# A minibinder for a DUF86 domain-containing protein from Bacteroidota

Target sequence: MFKQDDIANLENIIWAIEKIENSLSSVSNIDELEENEEKYDSVIVKLMNIGESASNISDELKRKKSNVDWKGMYKMRNIIAHSYHKVDVNIIWDIAKNELPIDKKHVSDILKEIDSNG

Starting binder sequence: MDEWEETSEQLEFLKKVAEENGLEDLAKEVEAALAVLEASEPSRSPALLQYFQDKVEFLRKRLQRELAEQEQ

In silico complex, binder last:
């Protein structure tokens, strides 16, 4: 049985991913993201939000859904929080384009499973 | 061989094995990790290296589970 806090954290992960996707949908290329400090900062904050929410997911859910890289989400947040002046935009771009869709699919499937059991 | 090259080779190996066994979704996830690793080259750090090393271990364990599931 999944805890109420887990549902809220899963929903926040989806929300943050969708916000990143929306921010990037208005950007034609990596250079535009790098030049737009406001969008770059927004994506960075949302990536940190994803990692924080992932760290708050219960151990029970993490064990049951071990195909999700919960640890990786939190480690990326730590890299961003402790990094030098600016995390390389190439890393940010590739995470958003290549890894976040995978994470979104996994988390969405968990939420669908919870809804179908409720 | 430096640790970054070793990590890249580990991801390539995991991708090859996943593809050879028809594990298409896993192969895509390994390829995504490899793409981010390659994008990190200009700003590599010990923290990023550890992130990718942990990612390799995560994907290796997932490959082991999915291969075991195919045998059933």
């Amino acid at each position: 049985m999944f805890k109420q806090d887990d549902i809220a954290n899963l929903e926040n992960i989806i929300w943050a991913i969708e916000k990143i996707e929306n921010s990037l949908s208005s950007v034609s290329n990596i250079d535009e993201l790098e030049e737009n400090e406001e969008k770059y900062d927004s994506v960075i904050v949302k990536l940190m939000n994803i990692g924080e929410s992932a760290s708050n997911i219960s151990d029970e859910l993490k064990r049951k859904k071990s195909n999700v890289d919960w640890k990786g989400m939190y480690k990326m947040r730590n890299i961003i929080a402790h990094s030098y002046h600016k995390v390389d935009v190439n890393i940010i771009w590739d995470i958003a384009k290549n890894e976040l869709p995978i994470d979104k699919k996994h988390v969405s499937d968990i939420l669908k499973e919870i809804d179908s059991n409720g | 061989m430096d640790e970054w090259e070793e990590t890249s080779e580990q991801l390539e190996f995991l991708k090859k094995v996943a593809e050879e066994n028809g594990l298409e979704d896993l192969a895509k996830e390994v390829e995504a990790a490899l793409a981010v690793l390659e994008a990190s080259e200009p700003s590599r750090s010990p923290a990023l290296l550890q992130y990718f090393q942990d990612k390799v271990e995560f994907l290796r364990k997932r490959l082991q589970r999915e291969l075991a599931e195919q045998e059933q």

Every structure and binding effect described here is inferred by computation, not observed in an experiment.

## The loop and the helices on either side

Problem: Does L48F, in the binder's third helix, favour binding or disfavour it?

Solution: Neither, the prediction suggests. Leu48 only grazes the target's Ile79 and Ile91, whereas phenylalanine rests against both and reaches Met76 and Val87. An aromatic ring suits this nonpolar patch, yet the added contact brings no clear benefit. The starting sequence remains the working design, the best so far, against which each variant is built and judged.

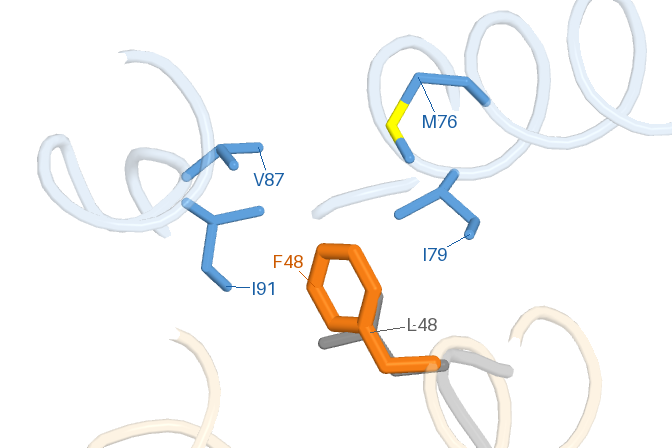
L48F beside target Met76, Ile79, Val87 and Ile91, with the old side chain gray, the new one orange and the target's residues blue. In every panel, a dashed line is a polar contact in that particular model; some don't hold up in repeat predictions, and the text doesn't count them.

Problem: How does S43R, in the binder's loop, alter the interaction with the target?

Solution: The predicted interaction is greatly diminished. Ser43 lies against target Asp88 and hydrogen-bonds to it. Arginine might seem a natural partner for aspartate, but the variant cannot be placed reliably on the target. Perhaps the long side chain fits poorly here. Serine stays.

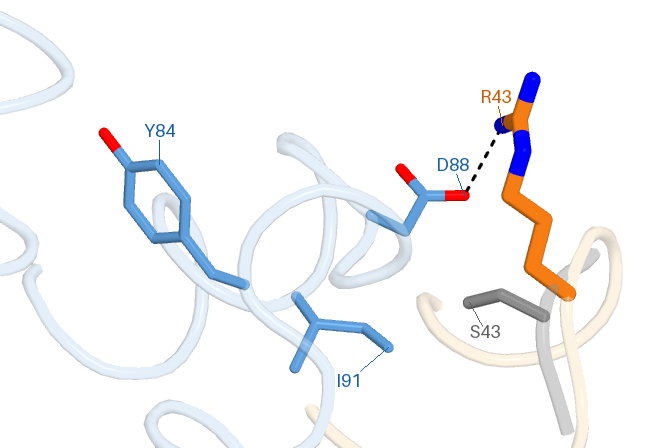
S43R with target Tyr84, Asp88 and Ile91.

Problem: How does Y51F compare with the working design in affinity?

Solution: It is predicted to fall far short. In the third helix, Tyr51 lays its ring against target Gly72, Met76 and Ile79 and hydrogen-bonds to Glu99. Phenylalanine lacks only the hydroxyl, yet no dependable binding arrangement emerges. That bond probably helps anchor the binder, and tyrosine is kept.

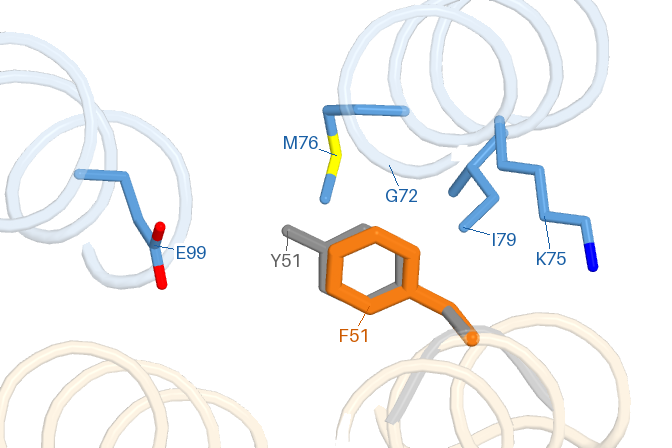
Y51F among target Gly72, Lys75, Met76, Ile79 and Glu99.

Problem: What does A39V do to affinity?

Solution: It raises the predicted affinity. Ala39, in the second helix, touches target Asn90 and Asp94; valine meets Ile91 and Asp94, plausibly giving the isoleucine a better nonpolar partner. Binder Ala47 also reaches target Ile79. Although Ser43 loses its hold on target Asp88 and Asp54 its salt bridge to target Lys71, A39V joins the working design.

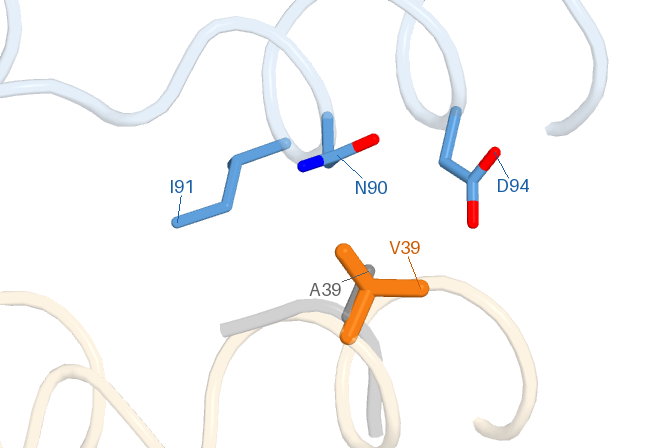
A39V beside target Asn90, Ile91 and Asp94.

Problem: Is binding favoured or disfavoured by A32T, earlier in the same helix?

Solution: It is strongly disfavoured in the model. Ala32 sits against target Asn98, and with threonine the complex becomes uncertain. The likely reading is that this close approach leaves little room for a branched side chain. Alanine stays.

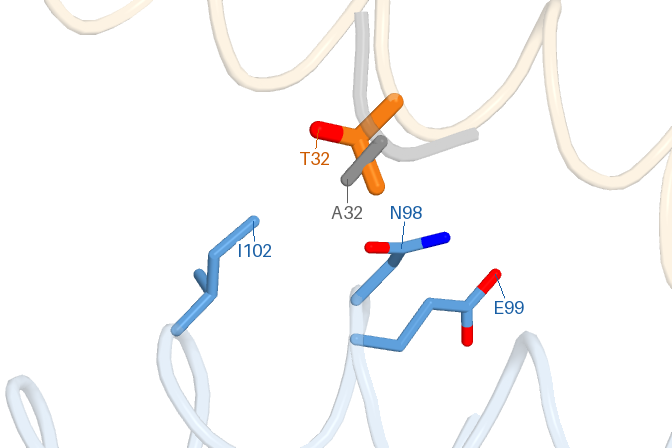
A32T facing target Asn98, Glu99 and Ile102.

## The third helix and the adjoining loop

Problem: What becomes of the interaction with L48F/Q50D?

Solution: It is predicted to be enhanced. Leu48, here touching target Ile79, gives way to a ring that also covers Met76, Val87 and Ile91. Gln50 has no lasting partner, but aspartate forms a salt bridge with target Lys75, and binder Asp54 regains Lys71. Since L48F alone was neutral earlier, the new charge pair may be what helps, though Q50D is never tested alone. Both changes are carried forward.

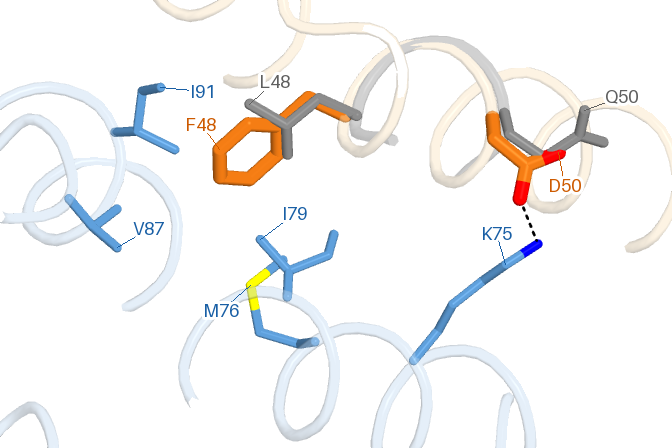
L48F/Q50D with target Lys75, Met76, Ile79, Val87 and Ile91.

Problem: Where does A47D stand relative to the working design?

Solution: It matches it closely in predicted affinity. Alanine and aspartate both lean against target Ile79, and the new charge finds no steady partner. The position appears tolerant, but with nothing gained, Ala47 stays.

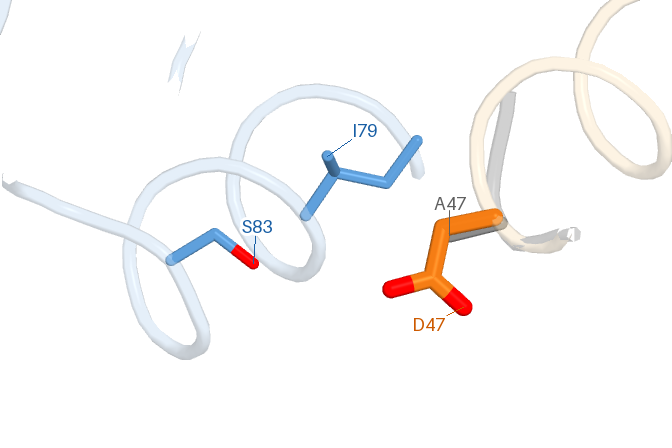
A47D near target Ile79 and Ser83.

Problem: What does S43R do to affinity in the present working design?

Solution: It lowers the computed affinity sharply. Ser43 now only brushes target Ile91, yet arginine again leaves the binder without a convincing placement. As there is no bond to Asp88 to lose this time, the trouble seems to lie with arginine itself. The change is dropped.

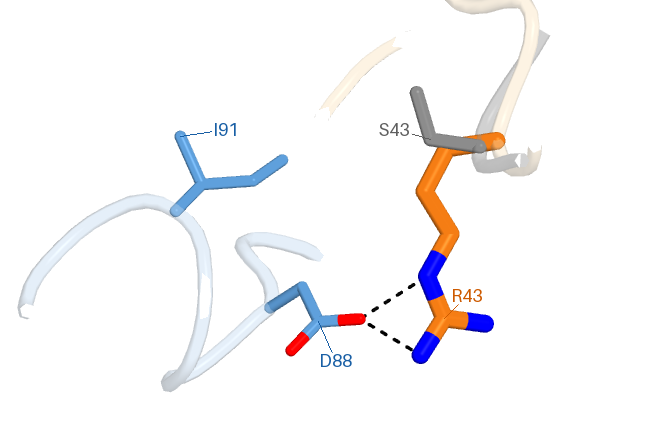
S43R near target Asp88 and Ile91.

Problem: Does F48K/Y51M help binding or hinder it?

Solution: It is expected to hinder it severely. Phe48 covers the target's nonpolar patch, while Tyr51 touches Gly72 and Met76 and bonds to Glu99. The variant has no trustworthy bound structure. Lysine would bring charge to a greasy surface, and methionine cannot replace the hydroxyl; either could be responsible. Both rings stay.

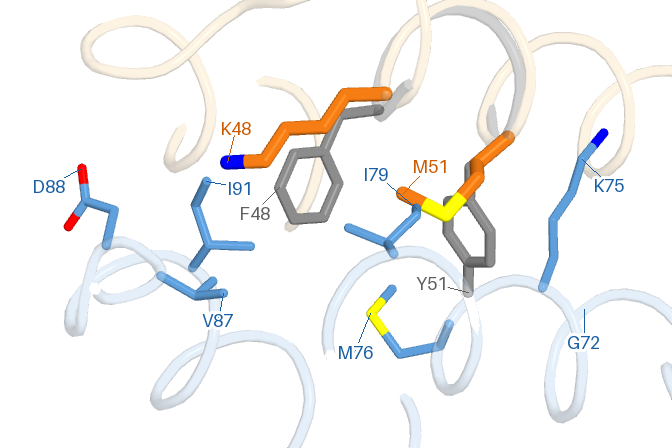
F48K/Y51M laid onto the earlier design's pose, with target Gly72, Lys75, Met76, Ile79, Val87, Asp88 and Ile91.

Problem: How does F48W/R65E alter the interaction?

Solution: It leaves the modelled interaction about the same. Tryptophan keeps target Ile79 and Ile91 but trades Met76 and Val87 for Ile95, and binder Tyr51 also leaves Met76. Arg65 hydrogen-bonds to target Asn67 and the Ser66 backbone, whereas glutamate merely skims Ser66. Both positions may be forgiving, or the effects may cancel. Neither change is adopted.

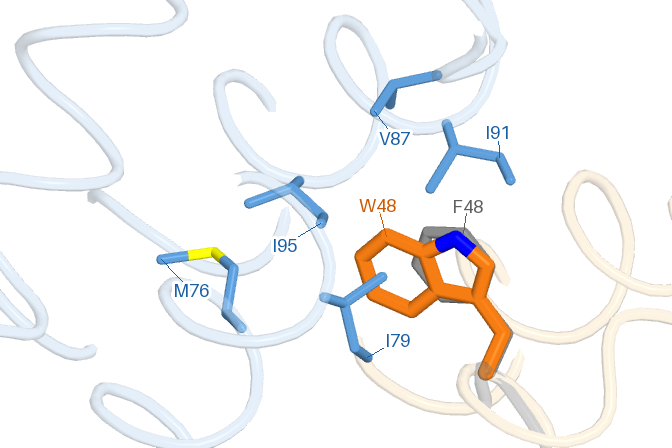
F48W against target Met76, Ile79, Val87, Ile91 and Ile95.

Problem: How does V39A/F48V/D50Q measure up to the working design?

Solution: Its predicted affinity falls well below. Ala39 gives up target Ile91 and scarcely reaches Asp94, Val48 keeps only Ile79 and Ile91, and Gln50 forfeits the salt bridge to Lys75. Binder Val36 slips from Ile95 and Glu99 to Asn98, and Ser40 leaves Ile91. A new bridge from binder Lys55 to Glu99 apparently cannot compensate. No single change can be blamed, and all are discarded.

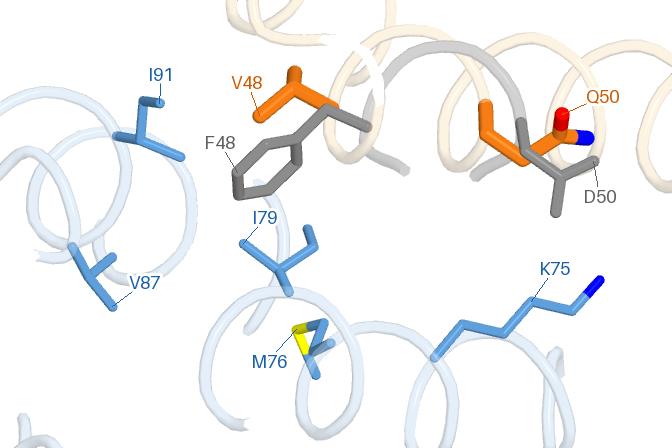
F48V/D50Q with target Lys75, Met76, Ile79, Val87 and Ile91.

## The polar margins of the interface

Problem: What effect does E29Q, in the second helix, have on affinity?

Solution: It raises it, according to the prediction. Glu29 touches target Ile102 and hydrogen-bonds to His106. Glutamine keeps Ile102 but bonds to the backbone of Asn67, which loses its bond to binder Arg65. Binder Asp25 takes over His106 and forms a salt bridge with Lys105. The amide, which can donate hydrogen bonds, may allow a better arrangement of this polar edge. E29Q is carried forward.

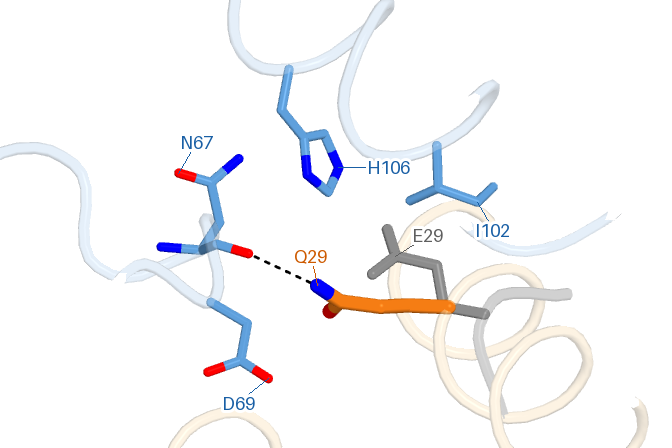
E29Q among target Asn67, Asp69, Ile102 and His106.

Problem: Does D25S/D54W favour binding or disfavour it?

Solution: It is predicted to disfavour it heavily. Ser25 holds neither target Lys105 nor His106. Trp54 lies along Asp69, Lys71 and Lys75 and hydrogen-bonds to Asp69, but Asp54's salt bridges to those lysines are gone. Binder Gln29 also loses Asn67, and Tyr51 loses Lys75. The cost could come from the missing grip at 25, the bulk at 54, or both. The aspartates stay.

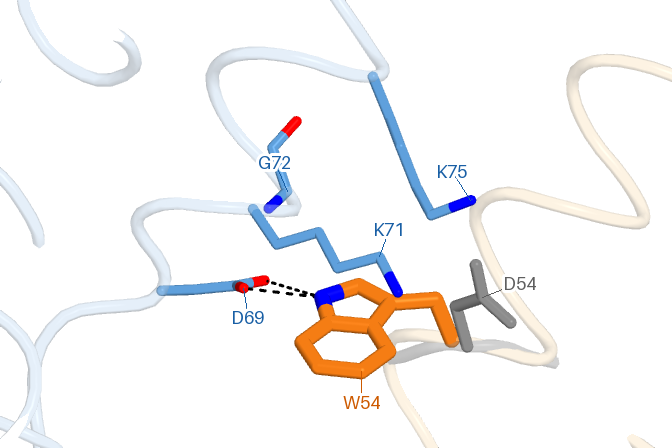
D54W beside target Asp69, Lys71, Gly72 and Lys75.

Problem: With Gln29 in place, how does S43R alter the interaction?

Solution: The computed interaction is much diminished. Where Ser43 only grazes target Ile91, arginine now does form a salt bridge with Asp88, while binder Phe48 loses Val87. Accommodating the long side chain may disturb nearby packing, so an attractive charge pair is no guarantee of improvement. Serine stays.

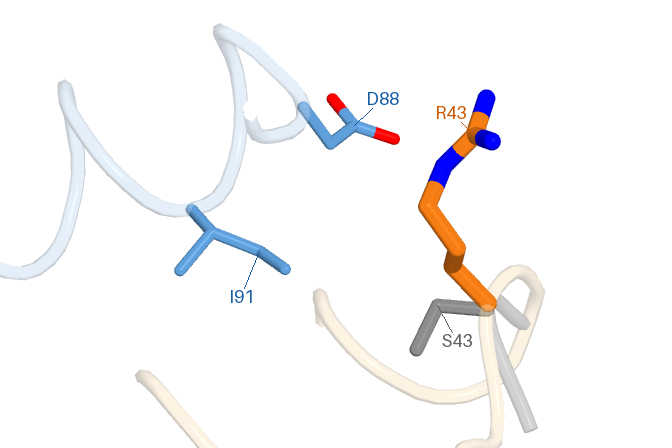
S43R alongside target Asp88 and Ile91.

Problem: How does D25R/R62H compare with the working design?

Solution: It trails far behind in predicted affinity. Arg25 abandons Asp25's bonds to target Lys105 and His106 and hardly touches the lysine, whose charge it shares. His62 rests on Asn67 as Arg62 did, while binder Ala35 loses Asn98 and Tyr51 loses Lys75. The charge reversal is the likelier cause, though it is not isolated. Neither change is kept.

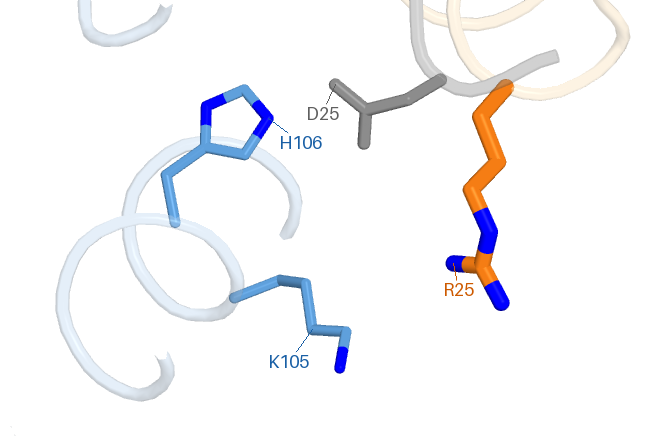
D25R near target Lys105 and His106.

## The faces of both helices and the loop between

Problem: What does A35S/V36I/D54S do to affinity?

Solution: It raises the expected affinity. Ala35 simply touches target Asn98, whereas serine hydrogen-bonds to both Asp94 and Asn98. Ile36 meets Asp94, Ile95 and Glu99 as valine did, with more nonpolar bulk. Ser54 gives up the salt bridges to Lys71 and Lys75 but still touches Lys75.

Elsewhere, binder Val39 reaches Asn90, Ser43 bonds to Asp88 again and Lys55 pairs with Glu99. Binder Asp25 loses its bridge to Lys105, Gln29 leaves Ile102 and Phe48 leaves Met76. A closer fit along the second helix may outweigh these losses, but the credit belongs to the changes together, and all are carried forward.

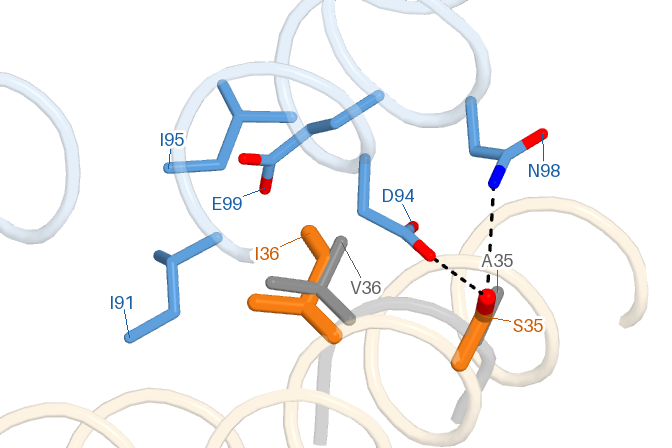
A35S/V36I facing target Ile91, Asp94, Ile95, Asn98 and Glu99.

Problem: Is S43A/R65F good or bad for binding?

Solution: It is predicted to weaken binding. Ala43 cannot make serine's hydrogen bond to target Asp88 and only brushes Asp88 and Ile91. Phe65 loses arginine's bonds to Ser66 and finds no stable partner. Binder Gln29 trades Asn67 for Ile102, and Asp25 fits less closely against His106. The lost polar contacts may matter, although R65E shed similar bonds in a neutral variant. Both changes are set aside.

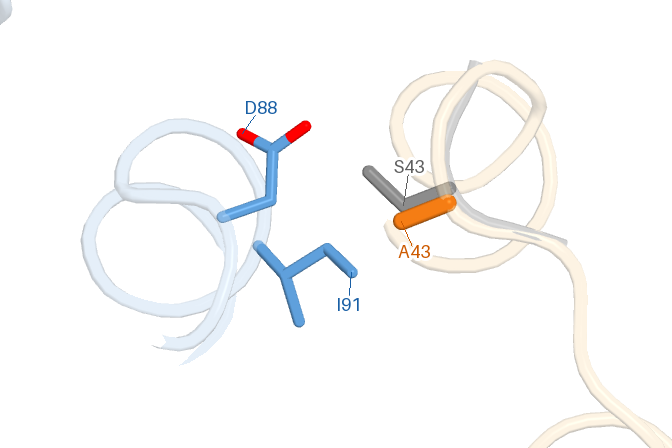
S43A beside target Asp88 and Ile91.

Problem: How does K55L, in the third helix, alter the interaction?

Solution: The modelled interaction is greatly diminished. Lys55 forms salt bridges with target Asp69 and Glu99, and with leucine no reliable complex is found. These acidic groups probably need a positive partner, which a hydrocarbon side chain cannot supply. Lysine stays.

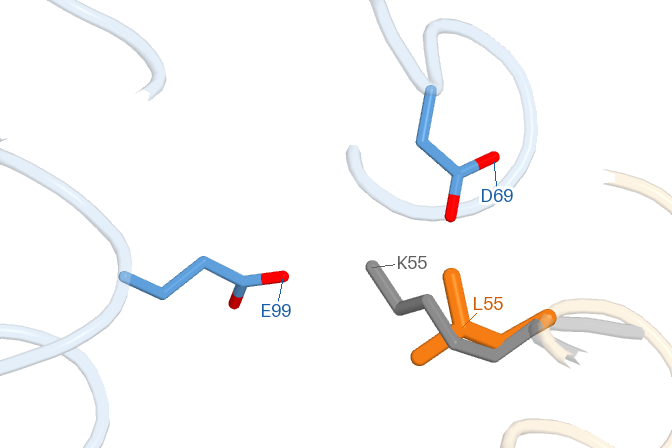
K55L laid onto the earlier design's pose, with target Asp69 and Glu99.

## The whole interface

The best design carries E29Q/A35S/V36I/A39V/L48F/Q50D/D54S. It is predicted to bind far better than the starting binder, with a confidently modelled interface.

Final binder sequence: MDEWEETSEQLEFLKKVAEENGLEDLAKQVEAALSILEVSEPSRSPAFLDYFQSKVEFLRKRLQRELAEQEQ

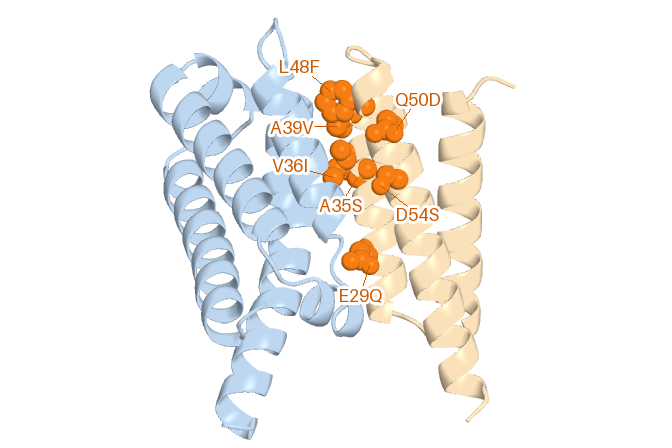
The final complex, with the target pale blue, the binder pale orange and the side chains that differ from the start as orange spheres.

What, then, does this target want? In the binder's third helix, the predictions favour Tyr51, with its hydroxyl on target Glu99, and a positive Lys55 between Asp69 and Glu99. Position 48 suits a sizeable nonpolar side chain over target Ile79 and Ile91. Asp50 complements target Lys75, while position 54 can do without its charge. Binder Phe58, never varied, covers target Asn67 to Asp69.

Along the second helix, they favour a small Ala32, valine at 39 against target Ile91, and glutamine at 29 bonding to the Asn67 backbone. Asp25 beside target His106, Ser35 bonding to Asp94 and Asn98, and Ile36 against Ile95 are also favoured, though only on the evidence of combined changes. The loop suits a small, polar Ser43 near target Asp88.

The predictions argue most clearly against arginine at 43, threonine at 32, removing the hydroxyl at 51 and replacing the charge at 55 with leucine. Less certainly, they discourage losing the aspartate at 25, placing lysine or the smaller valine at 48, and putting tryptophan at 54.